# Fitting a nanobody to ZapC

The surface this nanobody covers on ZapC, a cell division protein from Orbaceae, combines loops with short stretches of helix and strand. It presents an exposed tryptophan and methionine among several positively charged side chains. All structures and binding effects here are computed, and none has been tested by experiment.

Target sequence: MTNKIIIRPSDNWRWYFDEKYDCLMLEISDDMIFRSRFSSKHLAPDAFEACRFSVNDTSAYYHFYESCSSLNLSEPQKVELVLNAIVARNFLRPQMPKSWYFTQQPVLFMPRFAELVEAEVQDTRQRINLLAVEIGEYASLCLIAEPIVYMSGKQFNISDVVKVMNDRLSSKNTIIDNPKNQEDEDQTIRELLYQICS

Starting nanobody: EVQLVESGGGLVQPGGSLRLSCAASDYPISRLDVGWYRQAPGKGREFVAAILVSGRTDYADSVKGRFTISRDNSKNTVYLQMNSLRAEDTAVYYCAAFDPDDPLTDYWGQGTQVTVSS

Modelled complex:
Amino acid sequence: MTNKIIIRPSDNWRWYFDEKYDCLMLEISDDMIFRSRFSSKHLAPDAFEACRFSVNDTSAYYHFYESCSSLNLSEPQKVELVLNAIVARNFLRPQMPKSWYFTQQPVLFMPRFAELVEAEVQDTRQRINLLAVEIGEYASLCLIAEPIVYMSGKQFNISDVVKVMNDRLSSKNTIIDNPKNQEDEDQTIRELLYQICS
Amino acid sequence: EVQLVESGGGLVQPGGSLRLSCAASDYPISRLDVGWYRQAPGKGREFVAAILVSGRTDYADSVKGRFTISRDNSKNTVYLQMNSLRAEDTAVYYCAAFDPDDPLTDYWGQGTQVTVSS
């Protein structure tokens, strides 16, 4: 596969459902098609009408990509995660919490949109990263932000979706990362995305 | 395609007990992760309890020690024994089943009303 994908959102990008492959697709160019992980049985009705990559999709792209910058993932894996996160946010049928995969946390926590959060797998005690893509009062829709995770004897892969009760999530505790430089760091990240995405 | 039917709801006084049943047809319930959810008027659906294919169980904090989930494979049925019922347990209770190999695929019953009032 390509070692580095430079992708910048464009209003020429187009969502469409492909009946042959039974999945939601993103046409980036004539010769570059992203295949999402989501088939018709998981998609909401509006996923079946073609539409442009919206301004909201572009905003979500940069927020998700910025949050994923700290992950130990390849650039293609980060882009895959980000694009599937946008699909899950926009087009996934409503999900119910399946929090039994994760240990209940002792401290109350409310995630924010596009936040990278942690959960502890109940049977292995492994701590994993999740990308929060839709925040509810009691539970949040998340994507697995690890290449591979085993939970209850089943393999989960990057971009697999799980809706998790918020009391099973915790903040990814980053040591104080220069709050005074948050604006400068955000600008640098946006400039990098702007230059490396095509 | 699995079909789920809940039964056992009703009106009960505080401190009373009810046993809910979730009977499956057209598929072995032993091959599904099964959960109970509830929805009070004007609120979203809330997780109550689950029994996994492995037999492991999990409960919401609000019901631990009062509710017990169990499975009888010979009757293709999952049960929720609810003891020490409280007014806040009043809700429509839904049984849901999840394919462990495709967690986004879910099956739902139509629900059974539980009302706890003096």
């Amino acid at each position: 596969m390509t070692n580095k994908i430079i992708i910048r959102p464009s209003d020429n990008w187009r969502w469409y459902f492909d009946e042959k492959y039974d999945c939601l697709m993103l046409e980036i160019s004539d010769d570059m098609i992203f295949r999402s992980r989501f088939s018709s049985k998981h998609l909401a009705p509006d996923a079946f009408e073609a539409c442009r990559f919206s301004v909201n999709d572009t905003s979500a792209y940069y927020h998700f990509y910025e949050s994923c910058s700290s992950l130990n993932l390849s650039e293609p894996q980060k882009v895959e995660l980000v694009l599937n996160a946008i699909v899950a946010r926009n087009f996934l049928r409503p999900q119910m919490p399946k929090s039994w995969y994760f240990t209940q946390q002792p401290v109350l926590f409310m995630p924010r949109f596009a936040e990278l959060v942690e959960a502890e797998v109940q049977d292995t005690r492994q701590r994993i990263n999740l990308l929060a893509v839709e925040i509810g009062e009691y539970a949040s829709l998340c994507l697995i932000a690890e290449p591979i995770v085993y939970m209850s004897g089943k393999q989960f892969n990057i971009s697999d979706v799980v809706k998790v009760m918020n009391d099973r999530l915790s903040s990814k505790n980053t040591i104080i990362d220069n709050p005074k430089n948050q604006e400068d760091e955000d600008q640098t990240i946006r400039e990098l995305l702007y230059q490396i995405c095509s | 395609e699995v079909q789920l039917v809940e039964s056992g709801g009703g009106l009960v006084q505080p401190g009373g007990s009810l046993r809910l049943s979730c009977a499956a047809s057209d598929y072995p319930i032993s091959r599904l992760d099964v959960g109970w959810y509830r929805q009070a008027p004007g609120k979203g659906r809330e997780f109550v309890a689950a029994i996994l294919v492995s037999g492991r169980t999990d409960y919401a904090d609000s019901v631990k020690g009062r509710f017990t989930i169990s499975r009888d494979n010979s009757k293709n049925t999952v049960y929720l024994q609810m003891n020490s019922l409280r007014a806040e347990d009043t809700a429509v209770y839904y049984c849901a089943a999840f394919d462990p190999d495709d967690p986004l695929t879910d099956y739902w019953g139509q629900g059974t009303q539980v009302t706890v009032s003096s």

Residues are numbered sequentially along each chain, without an antibody numbering scheme. Every mutation is in the binder, and each mutant is built from and compared with the best design so far.

## D102E + D106G

Problem: What happens when one CDR3 aspartate is lengthened and another loses its side chain?

Solution: Predicted binding is greatly reduced, and the mutant cannot be placed reliably. In the starting design, Asp102 forms a salt bridge with target Lys41 and a hydrogen bond with target His42, while Asp106 pairs with target Arg93. Altered reach or lost charge could each be responsible.

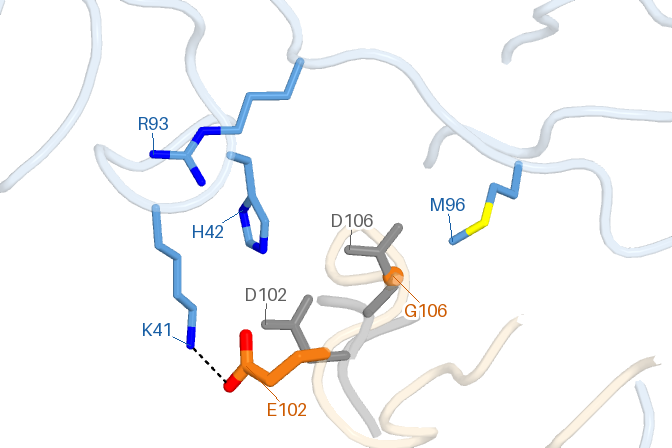
D102E + D106G near target Lys41, His42, Arg93 and Met96, with old side chains gray, new ones orange and target residues blue. Each close-up shows one of several predicted models, with close polar atoms joined by dashes; the text counts only contacts that most of the models share.

## F98W + L104T

Problem: How does CDR3 fare with a larger aromatic ring and a polar replacement for leucine?

Solution: The modelled interaction gets much weaker, with no trustworthy pose. Phe98 originally rests against target Lys98 and Trp100, and Leu104 against target Phe38, His42, Gln95 and Val161. Tryptophan may crowd the first site, or threonine may suit the largely nonpolar second site poorly.

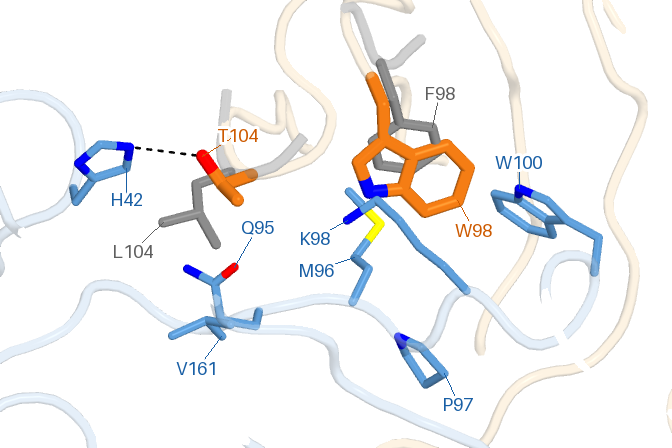
F98W + L104T beside target His42, Gln95, Lys98, Trp100 and Val161.

## R56Y + D106L

Problem: What follows from replacing charged residues in CDR2 and CDR3 with uncharged ones?

Solution: Predicted binding drops sharply, and the binder's placement becomes uncertain. Arg56 had hydrogen-bonded to the backbone of target Trp100 and touched target Gln122. Tyrosine may not reproduce that geometry, and leucine cannot keep Asp106's salt bridge to target Arg93.

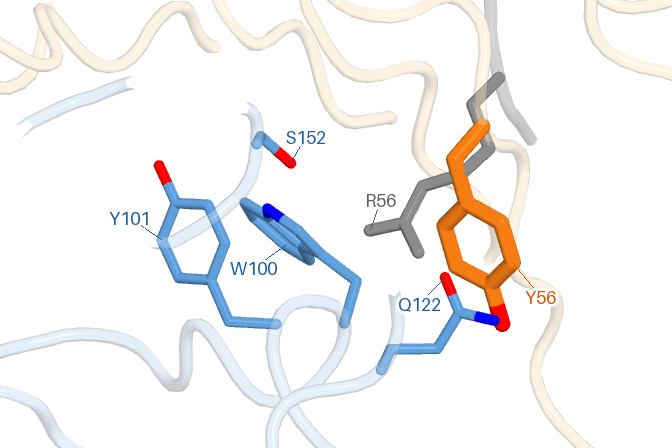
R56Y near target Trp100, Tyr101 and Gln122.

## D101N + L104I

Problem: What do two conservative CDR3 mutations do?

Solution: Predicted binding is reduced. Asp101 only grazes target Lys154, and asparagine makes no lasting contact. Ile104 stays against target Phe38 and His42 and has a backbone hydrogen bond to target Gln95, but loses target Val161. Branching nearer the backbone may spoil the fit, though the lost charge could also matter.

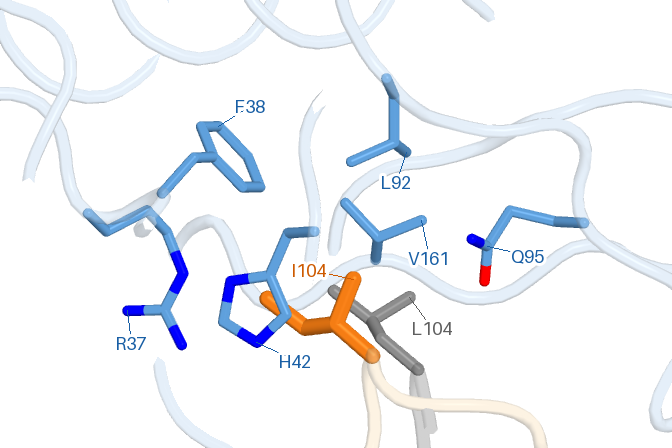
L104I among target Phe38, His42, Gln95 and Val161.

## R56S + L104A

Problem: What is the effect of shortening side chains in CDR2 and CDR3?

Solution: The modelled interaction gets weaker. Ser56 gives up arginine's contacts. Ala104 touches target His42 and bonds through its backbone to target Gln95, but cannot reach target Phe38 or Val161. Binder Asp33 gains contacts with target Trp100 and Tyr101, apparently too little to compensate.

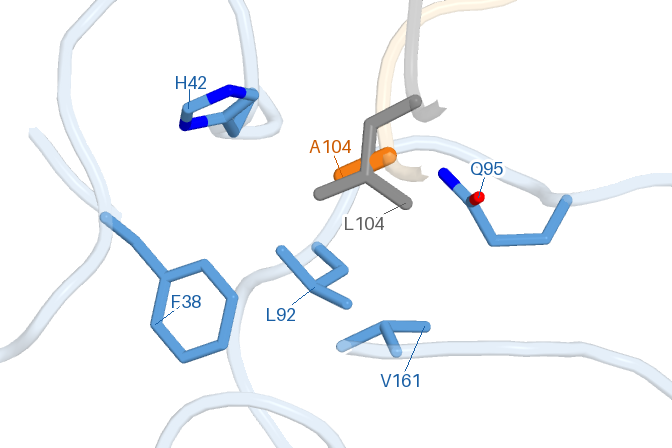
L104A near target Phe38, His42, Gln95 and Val161.

## A50R + Y59W

Problem: How does CDR2 respond to two larger side chains?

Solution: Predicted binding is far poorer, and no dependable pose emerges. Ala50 had lain directly against target Trp100, while Tyr59 only brushed target Arg168. Arginine may be too bulky beside the target's tryptophan, although the two mutations cannot be separated.

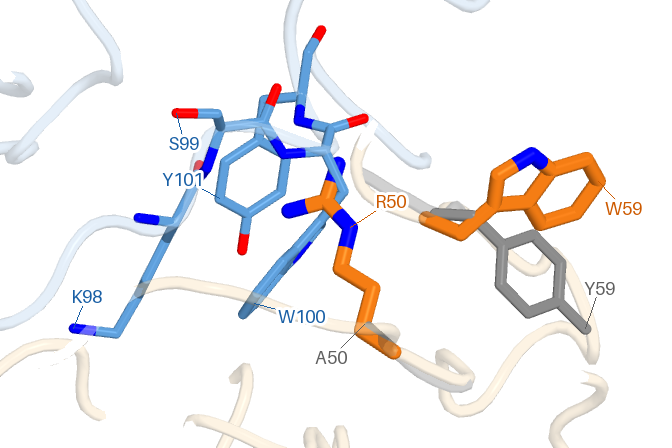
A50R + Y59W laid onto the earlier design's pose, near target Lys98, Ser99, Trp100 and Tyr101.

## R31S + L52P

Problem: What comes of serine in CDR1 and proline in CDR2?

Solution: Predicted binding is improved, and both mutations carry forward. Position 31 has no stable target contact before or after, and proline meets target Trp100 as leucine did. Binder Asp33 now also touches Trp100, while binder Phe47 and Asp58 engage target Ser99. Proline's compact ring may help this face settle, but neither mutation is tested alone.

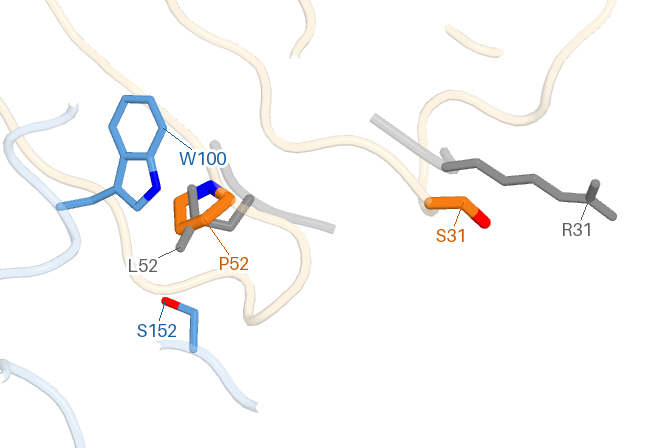
R31S + L52P, with target Trp100 and Ser152.

## A50G + F98E

Problem: What happens when CDR2 loses a methyl group and CDR3 trades a ring for an acid?

Solution: The modelled interaction gets stronger, making this mutant the best design so far. Glu98 gives up phenylalanine's contact with target Trp100, but forms salt bridges with target Lys98 and Lys154 and a hydrogen bond with target Tyr101. Gly50 also loses Trp100, while binder Asp106 gains a hydrogen bond to the backbone of target Met96. The acid suits the nearby lysines, though simply removing the ring may be what helps.

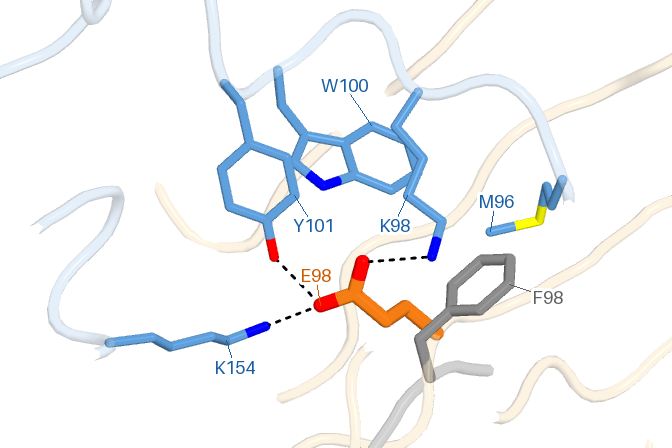
F98E among target Lys98, Trp100, Tyr101 and Lys154.

## G35S + L104V

Problem: What do a serine in CDR1 and a valine in CDR3 bring?

Solution: Predicted binding is greatly reduced. Ser35, like glycine, only skims target Trp100. Val104 keeps target His42 and Val161 but loses target Phe38, and binder Glu98 no longer rests against target Tyr101. Valine may be too short, though these modest contact changes do not fully explain so large a drop.

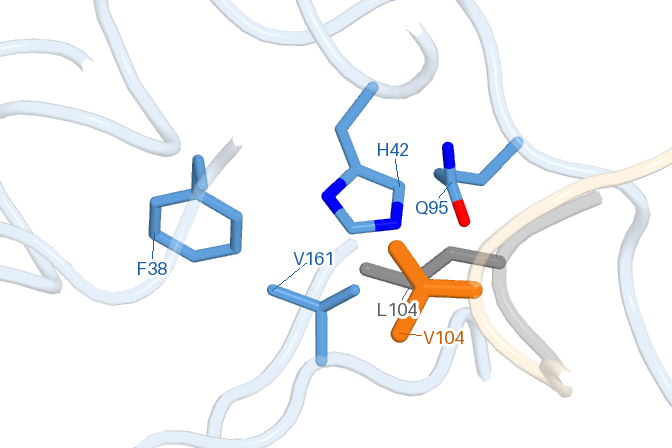
L104V beside target Phe38, His42, Gln95 and Val161.

## G50A + E98G

Problem: What if alanine returns in CDR2 while the glutamate in CDR3 becomes glycine?

Solution: Predicted binding is improved, and both mutations are kept. Ala50 regains target Trp100, while Gly98 sheds the glutamate's salt bridges and makes only faint contact with target Met96 and Lys98. Binder Lys43 and Gly44 now engage target Glu137, and binder Asp58 recovers a hydrogen bond to target Ser99.

This mutant differs from the earlier R31S + L52P design only by F98G, so the net gain since then belongs to that mutation. Extra room or loop flexibility may let the rest of the binder sit better.

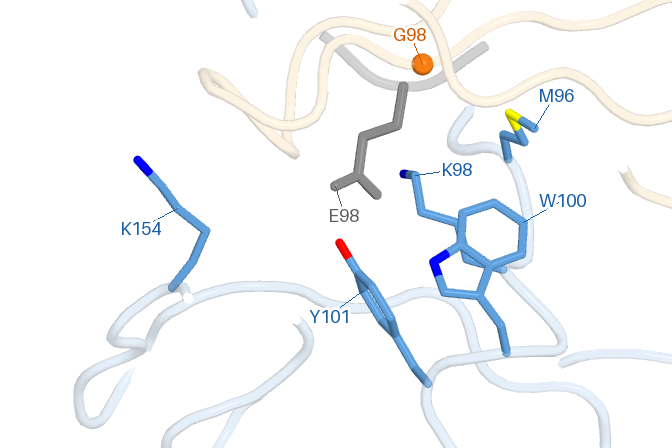
E98G near target Met96, Lys98, Tyr101 and Lys154.

## S54G + D58F

Problem: How does CDR2 fare with an added glycine and an aromatic ring in place of an acid?

Solution: The modelled interaction gets much weaker. Position 54 stays clear of the target. Phe58 lies against target Trp100 and Gln122, but forfeits aspartate's hydrogen bond to target Ser99 and salt bridge to target Arg168. Framework contacts with target Glu137 and Tyr138 also vanish, suggesting that the new packing cannot replace the polar anchor.

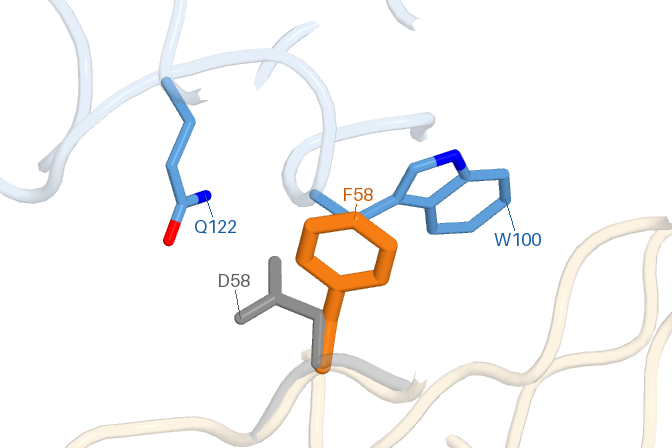
D58F near target Trp100 and Gln122, with the old binder laid onto the new pose.

## D33V + D106Q

Problem: What follows from neutralizing aspartates in CDR1 and CDR3?

Solution: Predicted binding falls steeply. Val33 touches target Trp100 as aspartate did. Gln106 hydrogen-bonds to the backbone of target Pro94 and Met96, but lacks the salt bridge that Asp106 now makes with target Lys98. The bonds to target Glu137 and Ser99 also go. Negative charge probably matters beside this basic surface.

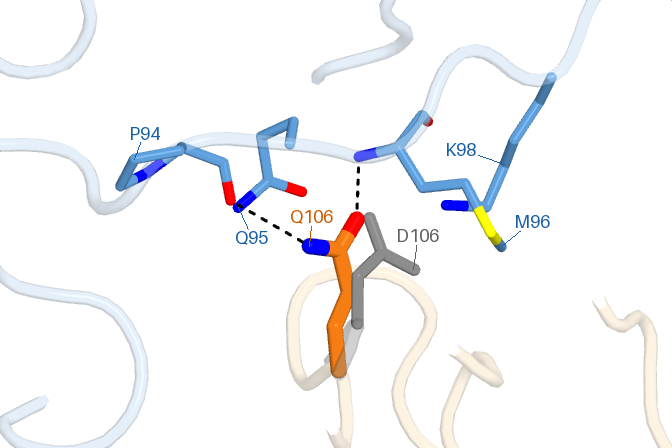
D106Q beside target Pro94, Gln95, Met96 and Lys98.

## G35L + A50G

Problem: What happens when bulk is added in CDR1 and removed in CDR2?

Solution: Predicted binding is much reduced. Leu35 reaches target Met96 and Trp100, where glycine scarcely made contact. Gly50 loses Trp100, and binder Lys43 loses its salt bridge to target Glu137. Since Gly50 appeared in an earlier improvement, crowding by leucine is the likelier cause, though unproven.

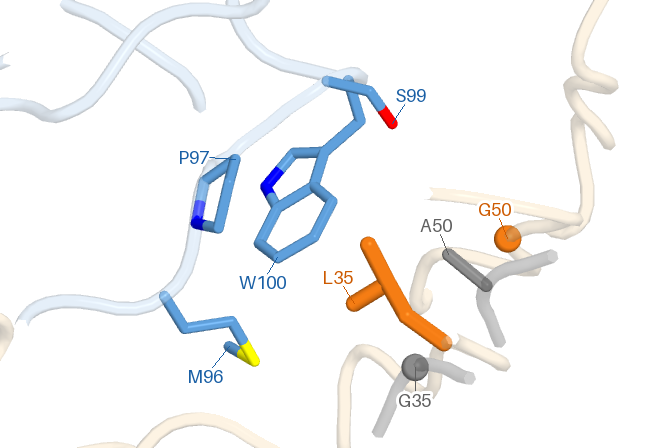
G35L + A50G near target Met96, Pro97, Ser99 and Trp100.

## A50M + D102T

Problem: What do methionine in CDR2 and threonine in CDR3 do?

Solution: The modelled interaction weakens greatly, leaving no credible pose. Methionine may overfill the space where Ala50 meets target Trp100, as arginine may have done. Threonine also lacks the charge that pairs Asp102 with target Lys41.

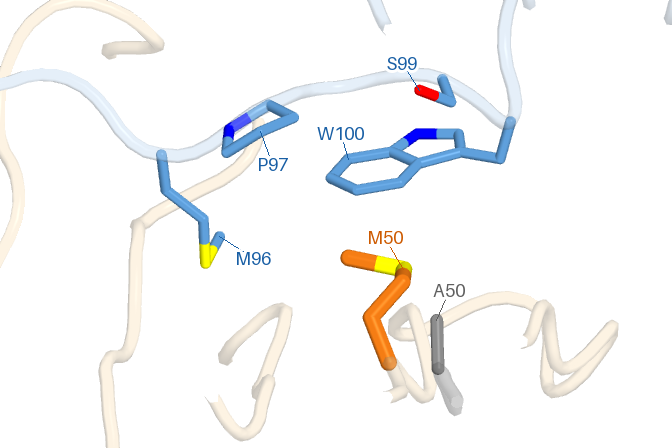
A50M near target Met96, Pro97, Ser99 and Trp100.

## P52A + P103A

Problem: What is the effect of changing prolines in CDR2 and CDR3 to alanine?

Solution: Predicted binding is reduced. Ala52 retains only a light touch on target Trp100. Ala103 loses proline's close contact with target Phe156 and its backbone hydrogen bond to target Lys98. The rings probably provide both contact surface and loop shape.

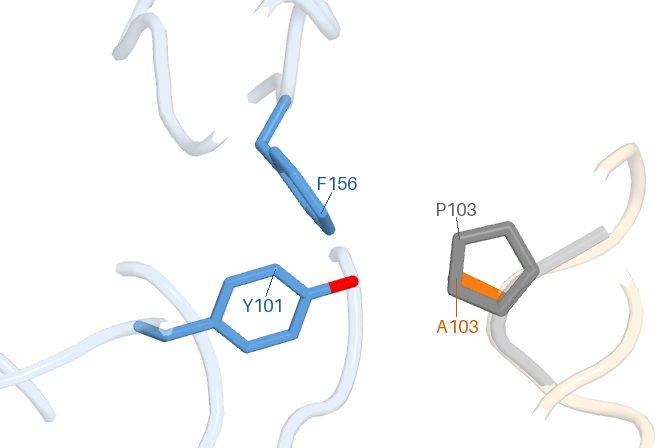
P103A beside target Tyr101 and Phe156.

## What this target wants from a binder

The best design overall carries R31S + L52P + F98G. Its predicted binding is greatly improved over the start, and its interface is modelled with confidence.

Final nanobody: EVQLVESGGGLVQPGGSLRLSCAASDYPISSLDVGWYRQAPGKGREFVAAIPVSGRTDYADSVKGRFTISRDNSKNTVYLQMNSLRAEDTAVYYCAAGDPDDPLTDYWGQGTQVTVSS

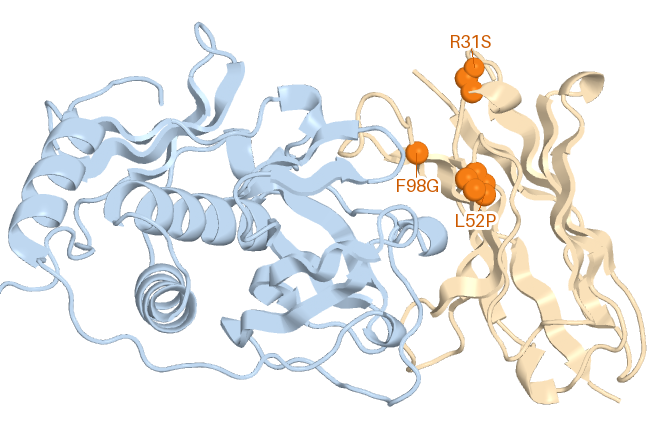
The final complex, with the target pale blue, the binder pale orange and side chains that differ from the start as orange spheres.

The predictions favor compact binder residues around target Trp100: Gly35, Ala50 and Pro52, with glycine at nearby position 98. In CDR3 they favor Leu104 against target Phe38, His42 and Val161, and Pro103 against target Phe156. Binder Tyr37 and Trp108 supply aromatic cover for target Met96 from start to finish, although neither is varied.

Acidic binder residues meet the target's positive charges: Asp58 with Arg168, Asp102 with Lys41, and Asp106 with Lys98. At the framework, binder Lys43 pairs with target Glu137.

The predictions argue against bulk at binder positions 35 and 50, shorter or beta-branched residues at 104, and replacing those aspartates. Because mutations come in pairs, most of these preferences are inferences. New contacts alone are a poor guide, since Phe58 and Leu35 both add packing in mutants predicted to bind much more weakly.